# Side-chain swaps in an antibody Fv against a cupin domain-containing protein

Target, a cupin domain-containing protein (residues unprefixed): MTRQQPQHLASSSIRLKNDASIELLEMNATFWPRLMAGELGDFHHQYLVSLHDFSSDWSGSEAHPKGDEIVILLSGSATFQLEMPEGIQEVRLESPGSYVFVPKGVWHTAKIQHSARMLFITAGEDTQHRS

Starting Fv (heavy chain H:, light chain L:, each numbered sequentially): VH: QVQLQESGPGLVKPSETLSLTCTVSGFSLIGSYLHWVRQAPGKGLEWLGVIRYRGSTIYNTPFTSRLTISVDTSKNQFSLKLSSVTAADTAVYYCARFDYTDDFHWGQGTLVTVSS VL: EIVLTQSPDFQSVTPKEKVTITCRASQSVKDYLHWYQQKPDQSPKLLIKHATTLVSGIPSRFSGSGSGTDFTLTINSLEAEDAATYYCQQLYSLILTFGQGTKLEIK

Here is the predicted structure of the unmutated complex.
Amino acid sequence: MTRQQPQHLASSSIRLKNDASIELLEMNATFWPRLMAGELGDFHHQYLVSLHDFSSDWSGSEAHPKGDEIVILLSGSATFQLEMPEGIQEVRLESPGSYVFVPKGVWHTAKIQHSARMLFITAGEDTQHRS
Amino acid sequence: QVQLQESGPGLVKPSETLSLTCTVSGFSLIGSYLHWVRQAPGKGLEWLGVIRYRGSTIYNTPFTSRLTISVDTSKNQFSLKLSSVTAADTAVYYCARFDYTDDFHWGQGTLVTVSS
Amino acid sequence: EIVLTQSPDFQSVTPKEKVTITCRASQSVKDYLHWYQQKPDQSPKLLIKHATTLVSGIPSRFSGSGSGTDFTLTINSLEAEDAATYYCQQLYSLILTFGQGTKLEIK
Repeated sequence: MTRQQPQHLASSSIRLKNDASIELLEMNATFWPRLMAGELGDFHHQYLVSLHDFSSDWSGSEAHPKGDEIVILLSGSATFQLEMPEGIQEVRLESPGSYVFVPKGVWHTAKIQHSARMLFITAGEDTQHRS
Repeated sequence: QVQLQESGPGLVKPSETLSLTCTVSGFSLIGSYLHWVRQAPGKGLEWLGVIRYRGSTIYNTPFTSRLTISVDTSKNQFSLKLSSVTAADTAVYYCARFDYTDDFHWGQGTLVTVSS
Repeated sequence: EIVLTQSPDFQSVTPKEKVTITCRASQSVKDYLHWYQQKPDQSPKLLIKHATTLVSGIPSRFSGSGSGTDFTLTINSLEAEDAATYYCQQLYSLILTFGQGTKLEIK
């Protein structure tokens, strides 16, 4: 029997599965290392919903070749730089609820002037990283 | 193989910013979780914070207003800044790497003294 | 914040004796608990991960037990080089915490 309890993204992340079912993933200090090592599955055709706080610019760039990403600002501010086919596009997030759509395969990074809390909806299969 | 080495000034004046760098080698910063821990003389270990995937950070609650952890992957360095220091911030500061096996790989530590 | 309380704070021990150190968490940390050894002027050294798993290269006289809120580090036949300070650490929370430490000295 499953009792519904309030959840918080600081304590659990969410896997959105390709059959429309949802899996709640316990957050602890080992979560991201296990995810990066593939111990939580490959996320094939699936999305991860996660919460992240930032206090400095991203040091490098990412690309998600297997699906799109949405990043929603919850507090603070951030500027995303997307490497679109026609050139670098900047998207400034300055109010809570504003978001950026990152098409699959697009390299992107973020500049953080002071701080930002952001909600990520990421198709993270085979995520690529670049300095 | 894996090495972490802290560097920075050994003496910092009260009210100023303590600034340390950890230079790493023998592993990729991508996928690594990089921590700062300190230990006041004769006292226990105190976890300060971590920088994680994409550069996201978590800071221990007493430090949320004073602490900044950042990473520069092109230099294989990550850093700590602690503002508005007092004598209570005198400690040995360790940088540490956390990998997927839940092991910490520790630097040697560097003593920072806060004194006029 | 998850508080870890170790007992005892200090213990003077005779070689070859069995030594037991406890760590109590203010709420369940499941098995997300590590044990460290720290000798003077050295970095901490991981002994036990996930409450019970002996780290490769650590002598088998060290063992860990417990889950939830109550954890024990045991040294079954103390050797002189085991004189050190021992810390528990929880990794259940995203904010990590350490116990206050247990110092072992040789009589």

Every structure and binding outcome here comes from computation, not experiment.

1. The first round pairs H:Gly31Tyr in CDR-H1 with H:Phe98Tyr in CDR-H3. The glycine grazes Met36, and the phenylalanine rests on Thr30 and Pro33. With both in place, the Fv is predicted to bind worse, so the start remains the working design. H:Tyr31 reaches Met36 and His129, and H:Tyr98 keeps the old partners, but H:Asp102 leaves Thr30. Added bulk may unsettle the loops, though neither swap is isolated.

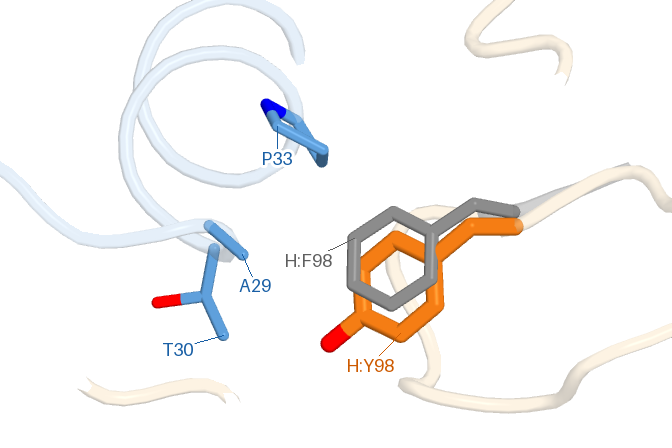
H:Phe98Tyr beside Ala29, Thr30 and Pro33, with the old side chain gray, the new one orange and target residues blue. These views use one predicted model apiece and draw its polar contacts as dashes; the discussion ignores those that don't recur across predictions.

2. H:Phe98Ile replaces the same ring over Thr30 and Pro33. With it installed, the Fv is expected to be an equivalent binder, and the swap is not kept. Isoleucine only skims Ala29, Thr30 and Pro33, and H:Tyr53 leaves Trp32. The ring's close fit against this target helix apparently adds little.

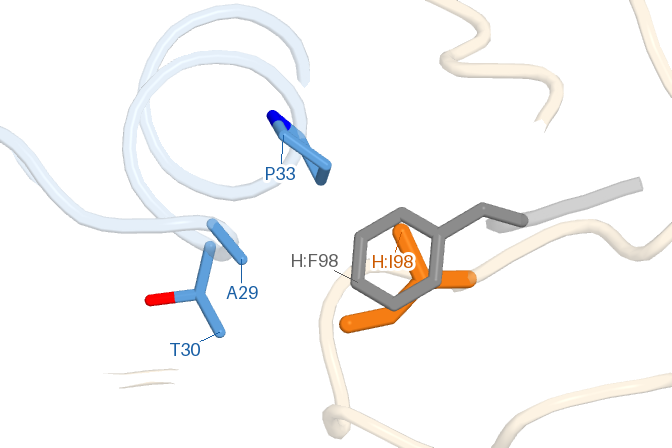
H:Phe98Ile with target Ala29, Thr30 and Pro33.

3. L:Leu94Lys changes a CDR-L3 residue lying against Met27 and Asn28. The prediction is a large regression from the working design. Lysine contacts Ala10 and Met27 and hydrogen-bonds to the Ala10 backbone, but loses Asn28, while framework H:Thr73 gives up its bonds to Ser59 and Ser131. A long, positive side chain here may shift how the whole Fv sits.

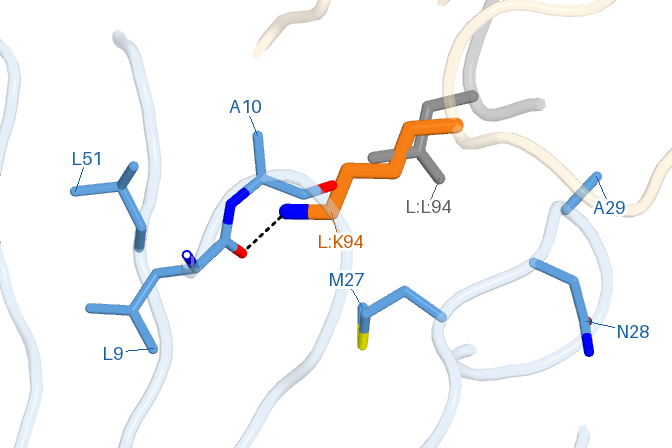
L:Leu94Lys among target residues including Ala10, Met27 and Asn28.

4. This round combines H:Tyr33Leu in CDR-H1 with H:Ser56Met and H:Tyr59Phe in CDR-H2. H:Tyr33 covers Trp32 and Pro33, H:Ser56 hydrogen-bonds to His52 and touches Phe54, and H:Tyr59 hydrogen-bonds to Ser55. The modelled interface is less stable, and all three are dropped. Leucine retains only Pro33, while methionine and phenylalanine keep their neighbours without the hydrogen bonds. Losing those polar contacts along the target strand may be the cost, but the swaps cannot be separated.

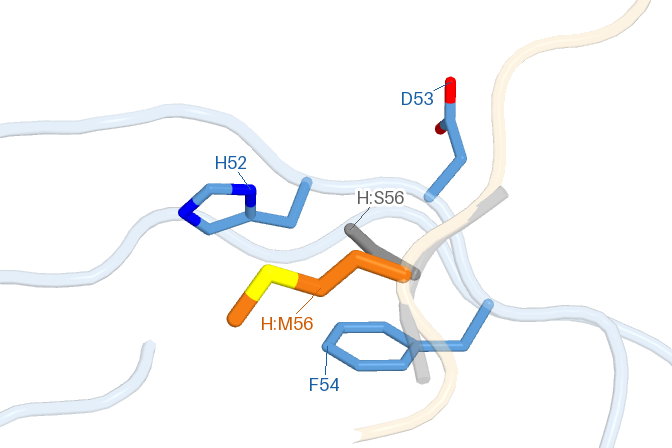
H:Ser56Met with target His52, Asp53 and Phe54.

5. L:Ser93Val alters a CDR-L3 serine that just brushes Ala29. Predicted affinity is compromised, so serine stays. Valine finds no lasting target contact; elsewhere, H:Tyr53 leaves Met36 and H:Arg54 loses its bond to His64. The local contacts do not explain the result.

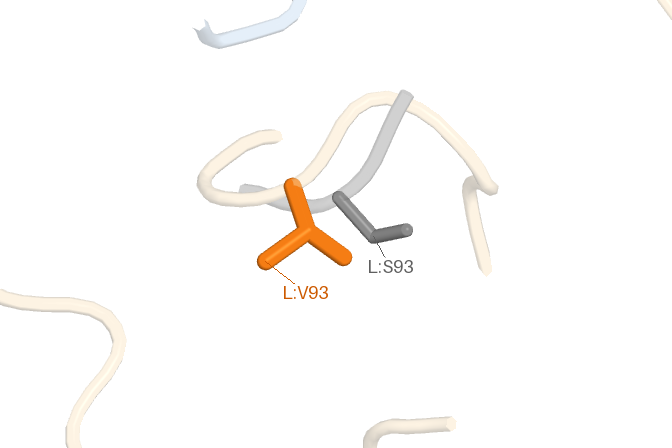
L:Ser93Val, with no target residue near enough to draw.

6. H:Arg52Glu in CDR-H2 comes with L:Tyr92Gln in CDR-L3. The arginine leans on Trp32, and the tyrosine lies against Glu26 and hydrogen-bonds to it. This variant is computed to be strongly affinity-enhancing and becomes the working design. H:Glu52 only grazes Phe54, and L:Gln92 keeps the Glu26 bond. New hydrogen bonds join H:Arg54 to His52, H:Ser56 to the Asp53 backbone and H:Asp102 to Thr30, although H:Tyr33 and H:Tyr53 lose some packing. CDR-H2 may settle better against the strand, but the credit belongs to the pair.

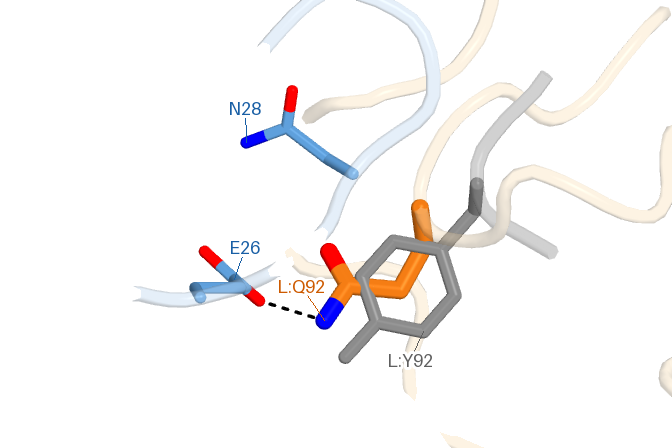
L:Tyr92Gln with target Glu26 and Asn28.

7. H:Gly55Asp in CDR-H2 joins H:Phe98Leu and H:Asp102Gly in CDR-H3. The glycine skims Asp53 and Phe54, the phenylalanine now sits on Ala29 and Thr30, and the aspartate hydrogen-bonds to Thr30. With these in place, the Fv is predicted to bind better, and all three carry forward. H:Asp55 bonds to the side chain and backbone of Ser59, H:Leu98 preserves the packing, and H:Gly102 nearly releases Thr30. H:Glu52 and H:Tyr53 both pick up Trp32. The Ser59 bonds plausibly help offset hydrogen bonds lost elsewhere, though no swap is tested alone.

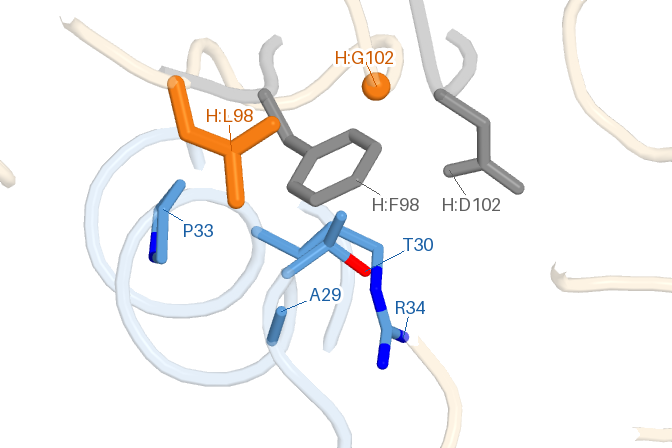
H:Phe98Leu and H:Asp102Gly with target Ala29, Thr30, Pro33 and Arg34.

8. The swaps are H:Tyr53Val and H:Arg54Ala in CDR-H2, plus H:Tyr100Asp in CDR-H3. H:Tyr53 touches Trp32, Met36 and His129, and H:Tyr100 spans Pro33, Arg34, Ala37 and Glu39. H:Arg54 lies among Phe54, Trp58 and Phe120, forming salt bridges with Glu62 and Glu69 and hydrogen bonds with His52 and Thr122. With these installed, the Fv is expected to be a far inferior binder, and the set is discarded. Valine and alanine make almost no contact, and H:Asp100 sits near the like-charged Glu39. Emptying an acidic, aromatic pocket so well suited to arginine is probably a major cost.

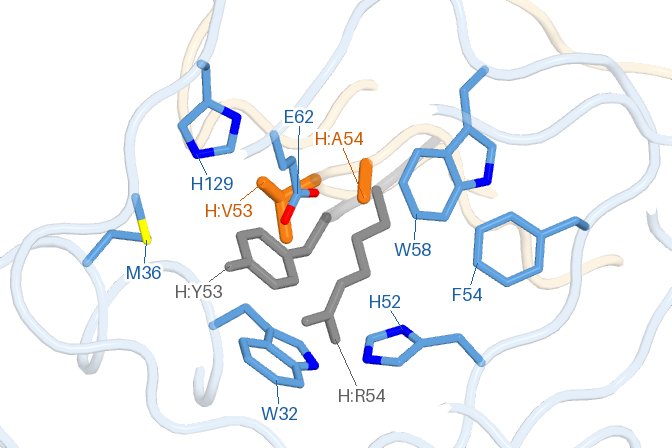
H:Arg54Ala and H:Tyr53Val with target residues including Trp32, Phe54, Trp58 and Glu62.

9. H:Tyr33Ala trims a CDR-H1 ring that now contacts Trp32, Pro33 and Met36. The prediction is an improvement on the working design, and alanine is adopted. It touches only Pro33, but H:Tyr53 gains Leu35 and framework H:Val71 gains Ser59. Removing the ring may let its neighbours approach more closely; any such benefit from leucine in round 4 could have been masked by the accompanying swaps.

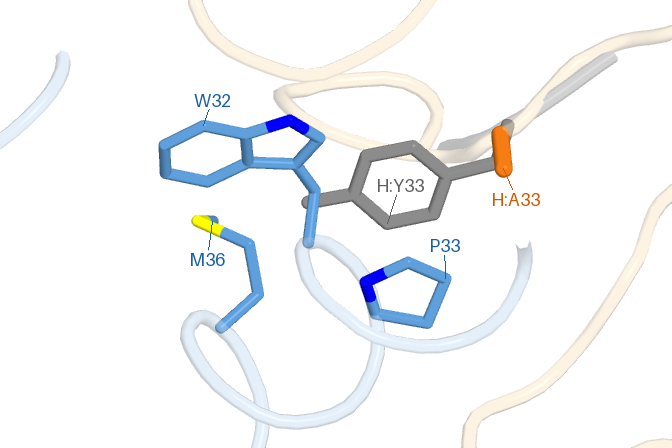
H:Tyr33Ala with target Trp32, Pro33 and Met36.

10. H:Tyr100Asp returns alone, replacing the CDR-H3 ring across Pro33, Arg34, Ala37 and Glu39. The modelled interface is about as stable as before, and tyrosine stays. Aspartate touches the same residues, with Arg34 perhaps offsetting repulsion from Glu39. This points to the CDR-H2 swaps as the likely source of the loss in round 8.

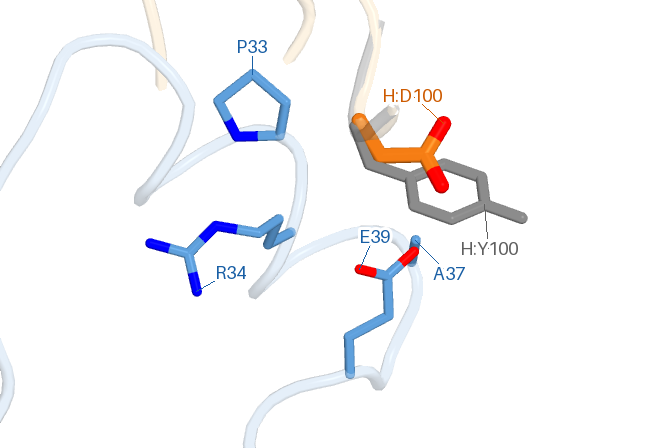
H:Tyr100Asp with target Pro33, Arg34, Ala37 and Glu39.

11. L:Tyr32Asn changes a CDR-L1 tyrosine that rests on Asn28 and hydrogen-bonds to it. Predicted affinity is essentially unaltered, and the working design stands. Asparagine hardly reaches Asn28, suggesting that this contact is dispensable.

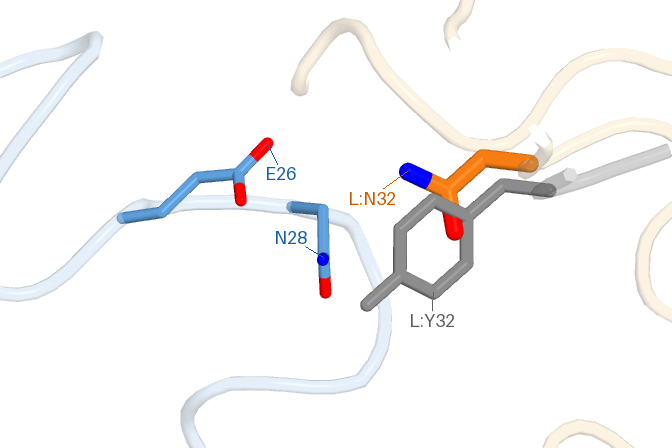
L:Tyr32Asn with target Glu26 and Asn28.

12. L:Ser93Phe revisits the CDR-L3 serine that brushes Ala29. The variant is computed to be affinity-preserving and is not adopted. The ring finds no steady partner, and L:Leu94 slips off Met27. Size alone therefore seems unlikely to explain round 5; valine's branching near the backbone might.

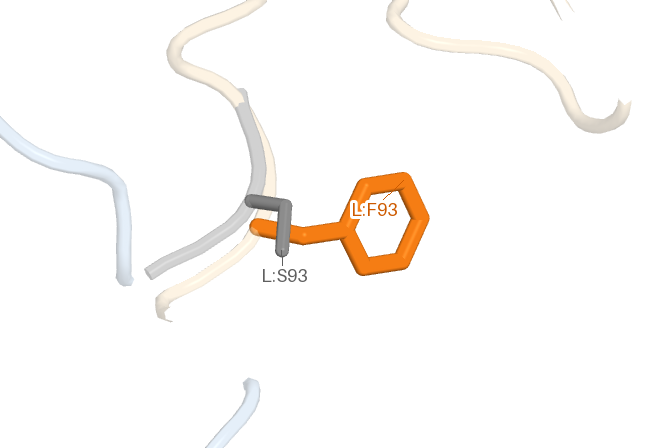
L:Ser93Phe, with no target residue within drawing range.

13. L:Leu94Glu and L:Leu96Met both fall in CDR-L3. The first leucine touches Ala10, Met27 and Asn28, and the second Ala29. With both in place, the Fv is predicted to bind about the same, so the leucines remain. Glutamate only grazes Ala10, while methionine keeps Ala29. Unless methionine or earlier swaps compensate, round 3 probably reflects the arrival of lysine more than the loss of leucine.

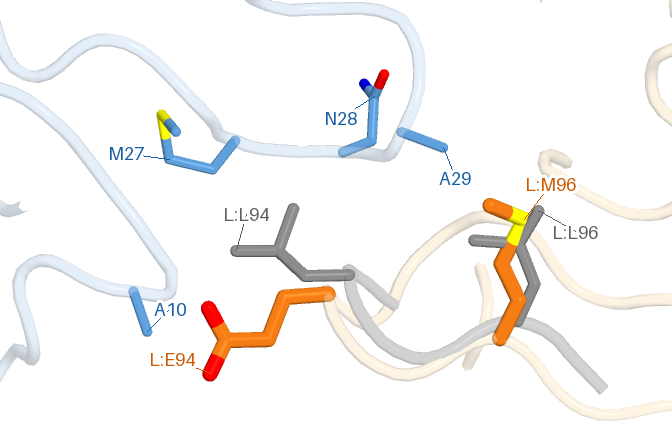
L:Leu94Glu and L:Leu96Met with target Ala10, Met27, Asn28 and Ala29.

14. H:Ser56Phe replaces a CDR-H2 serine that sits against His52 and Phe54 and hydrogen-bonds to the Asp53 backbone. With it installed, the Fv is expected to be an inferior binder, and serine is retained. The ring adds Trp32 but lacks the Asp53 bond, while H:Arg54 loses His52 and H:Tyr53 loses Leu35. Bulk here likely displaces useful neighbours, and the result with methionine in round 4 also fits a preference for serine.

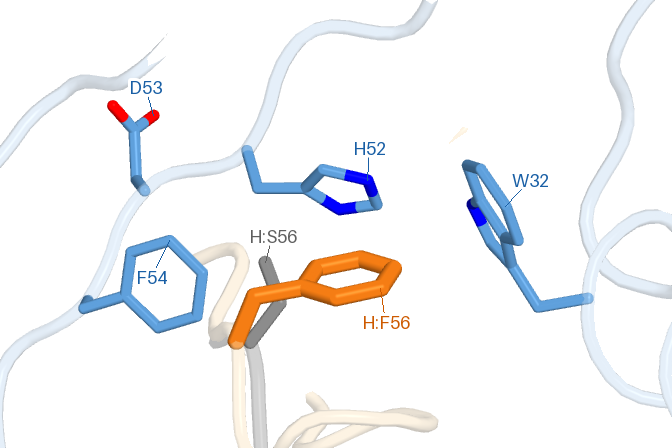
H:Ser56Phe with target Trp32, His52, Asp53 and Phe54.

The best design overall comes from round 9 and carries H:Tyr33Ala, H:Arg52Glu, H:Gly55Asp, H:Phe98Leu, H:Asp102Gly and L:Tyr92Gln. Its interface is modelled with confidence, and it is predicted to bind far better than the start.

Final sequence: VH: QVQLQESGPGLVKPSETLSLTCTVSGFSLIGSALHWVRQAPGKGLEWLGVIEYRDSTIYNTPFTSRLTISVDTSKNQFSLKLSSVTAADTAVYYCARLDYTGDFHWGQGTLVTVSS VL: EIVLTQSPDFQSVTPKEKVTITCRASQSVKDYLHWYQQKPDQSPKLLIKHATTLVSGIPSRFSGSGSGTDFTLTINSLEAEDAATYYCQQLQSLILTFGQGTKLEIK

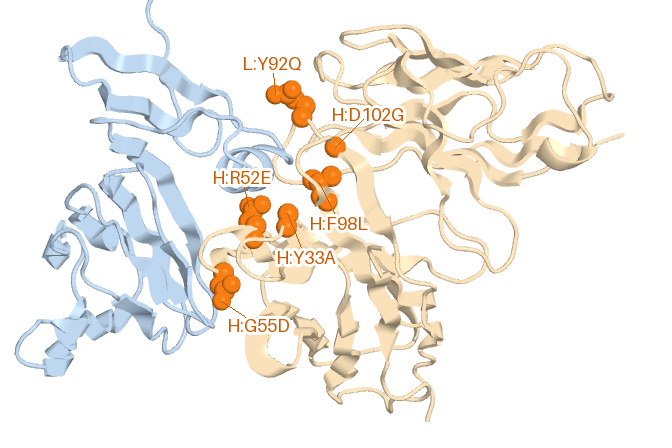
The final complex, with the target pale blue, the binder pale orange and side chains that differ from the start as orange spheres.

The predictions favor an interface built around CDR-H2. H:Arg54 supplies a long, positive side chain to the aromatic pocket holding Glu62 and Glu69, and H:Tyr53 lays a ring against Trp32, Leu35 and Met36. Polar H:Asp55, H:Ser56, H:Thr57 and H:Tyr59 hydrogen-bond along the target from Asp53 to Ser59. Facing the helix, alanine is preferred to tyrosine at H:33, and an aliphatic side chain suffices at H:98. H:Glu52 and L:Gln92 are favored as a pair, and H:Asp55, H:Leu98 and H:Gly102 as a group. The light chain holds Glu26 through L:Lys30 and L:Gln92, and Ala29 through L:Leu91, while H:100 and L:32 tolerate the smaller polar residues tried.

The predictions argue against shortening H:Tyr53 and H:Arg54 together, a bulky hydrophobic residue at H:56, lysine at L:94, valine at L:93, and paired tyrosines at H:31 and H:98.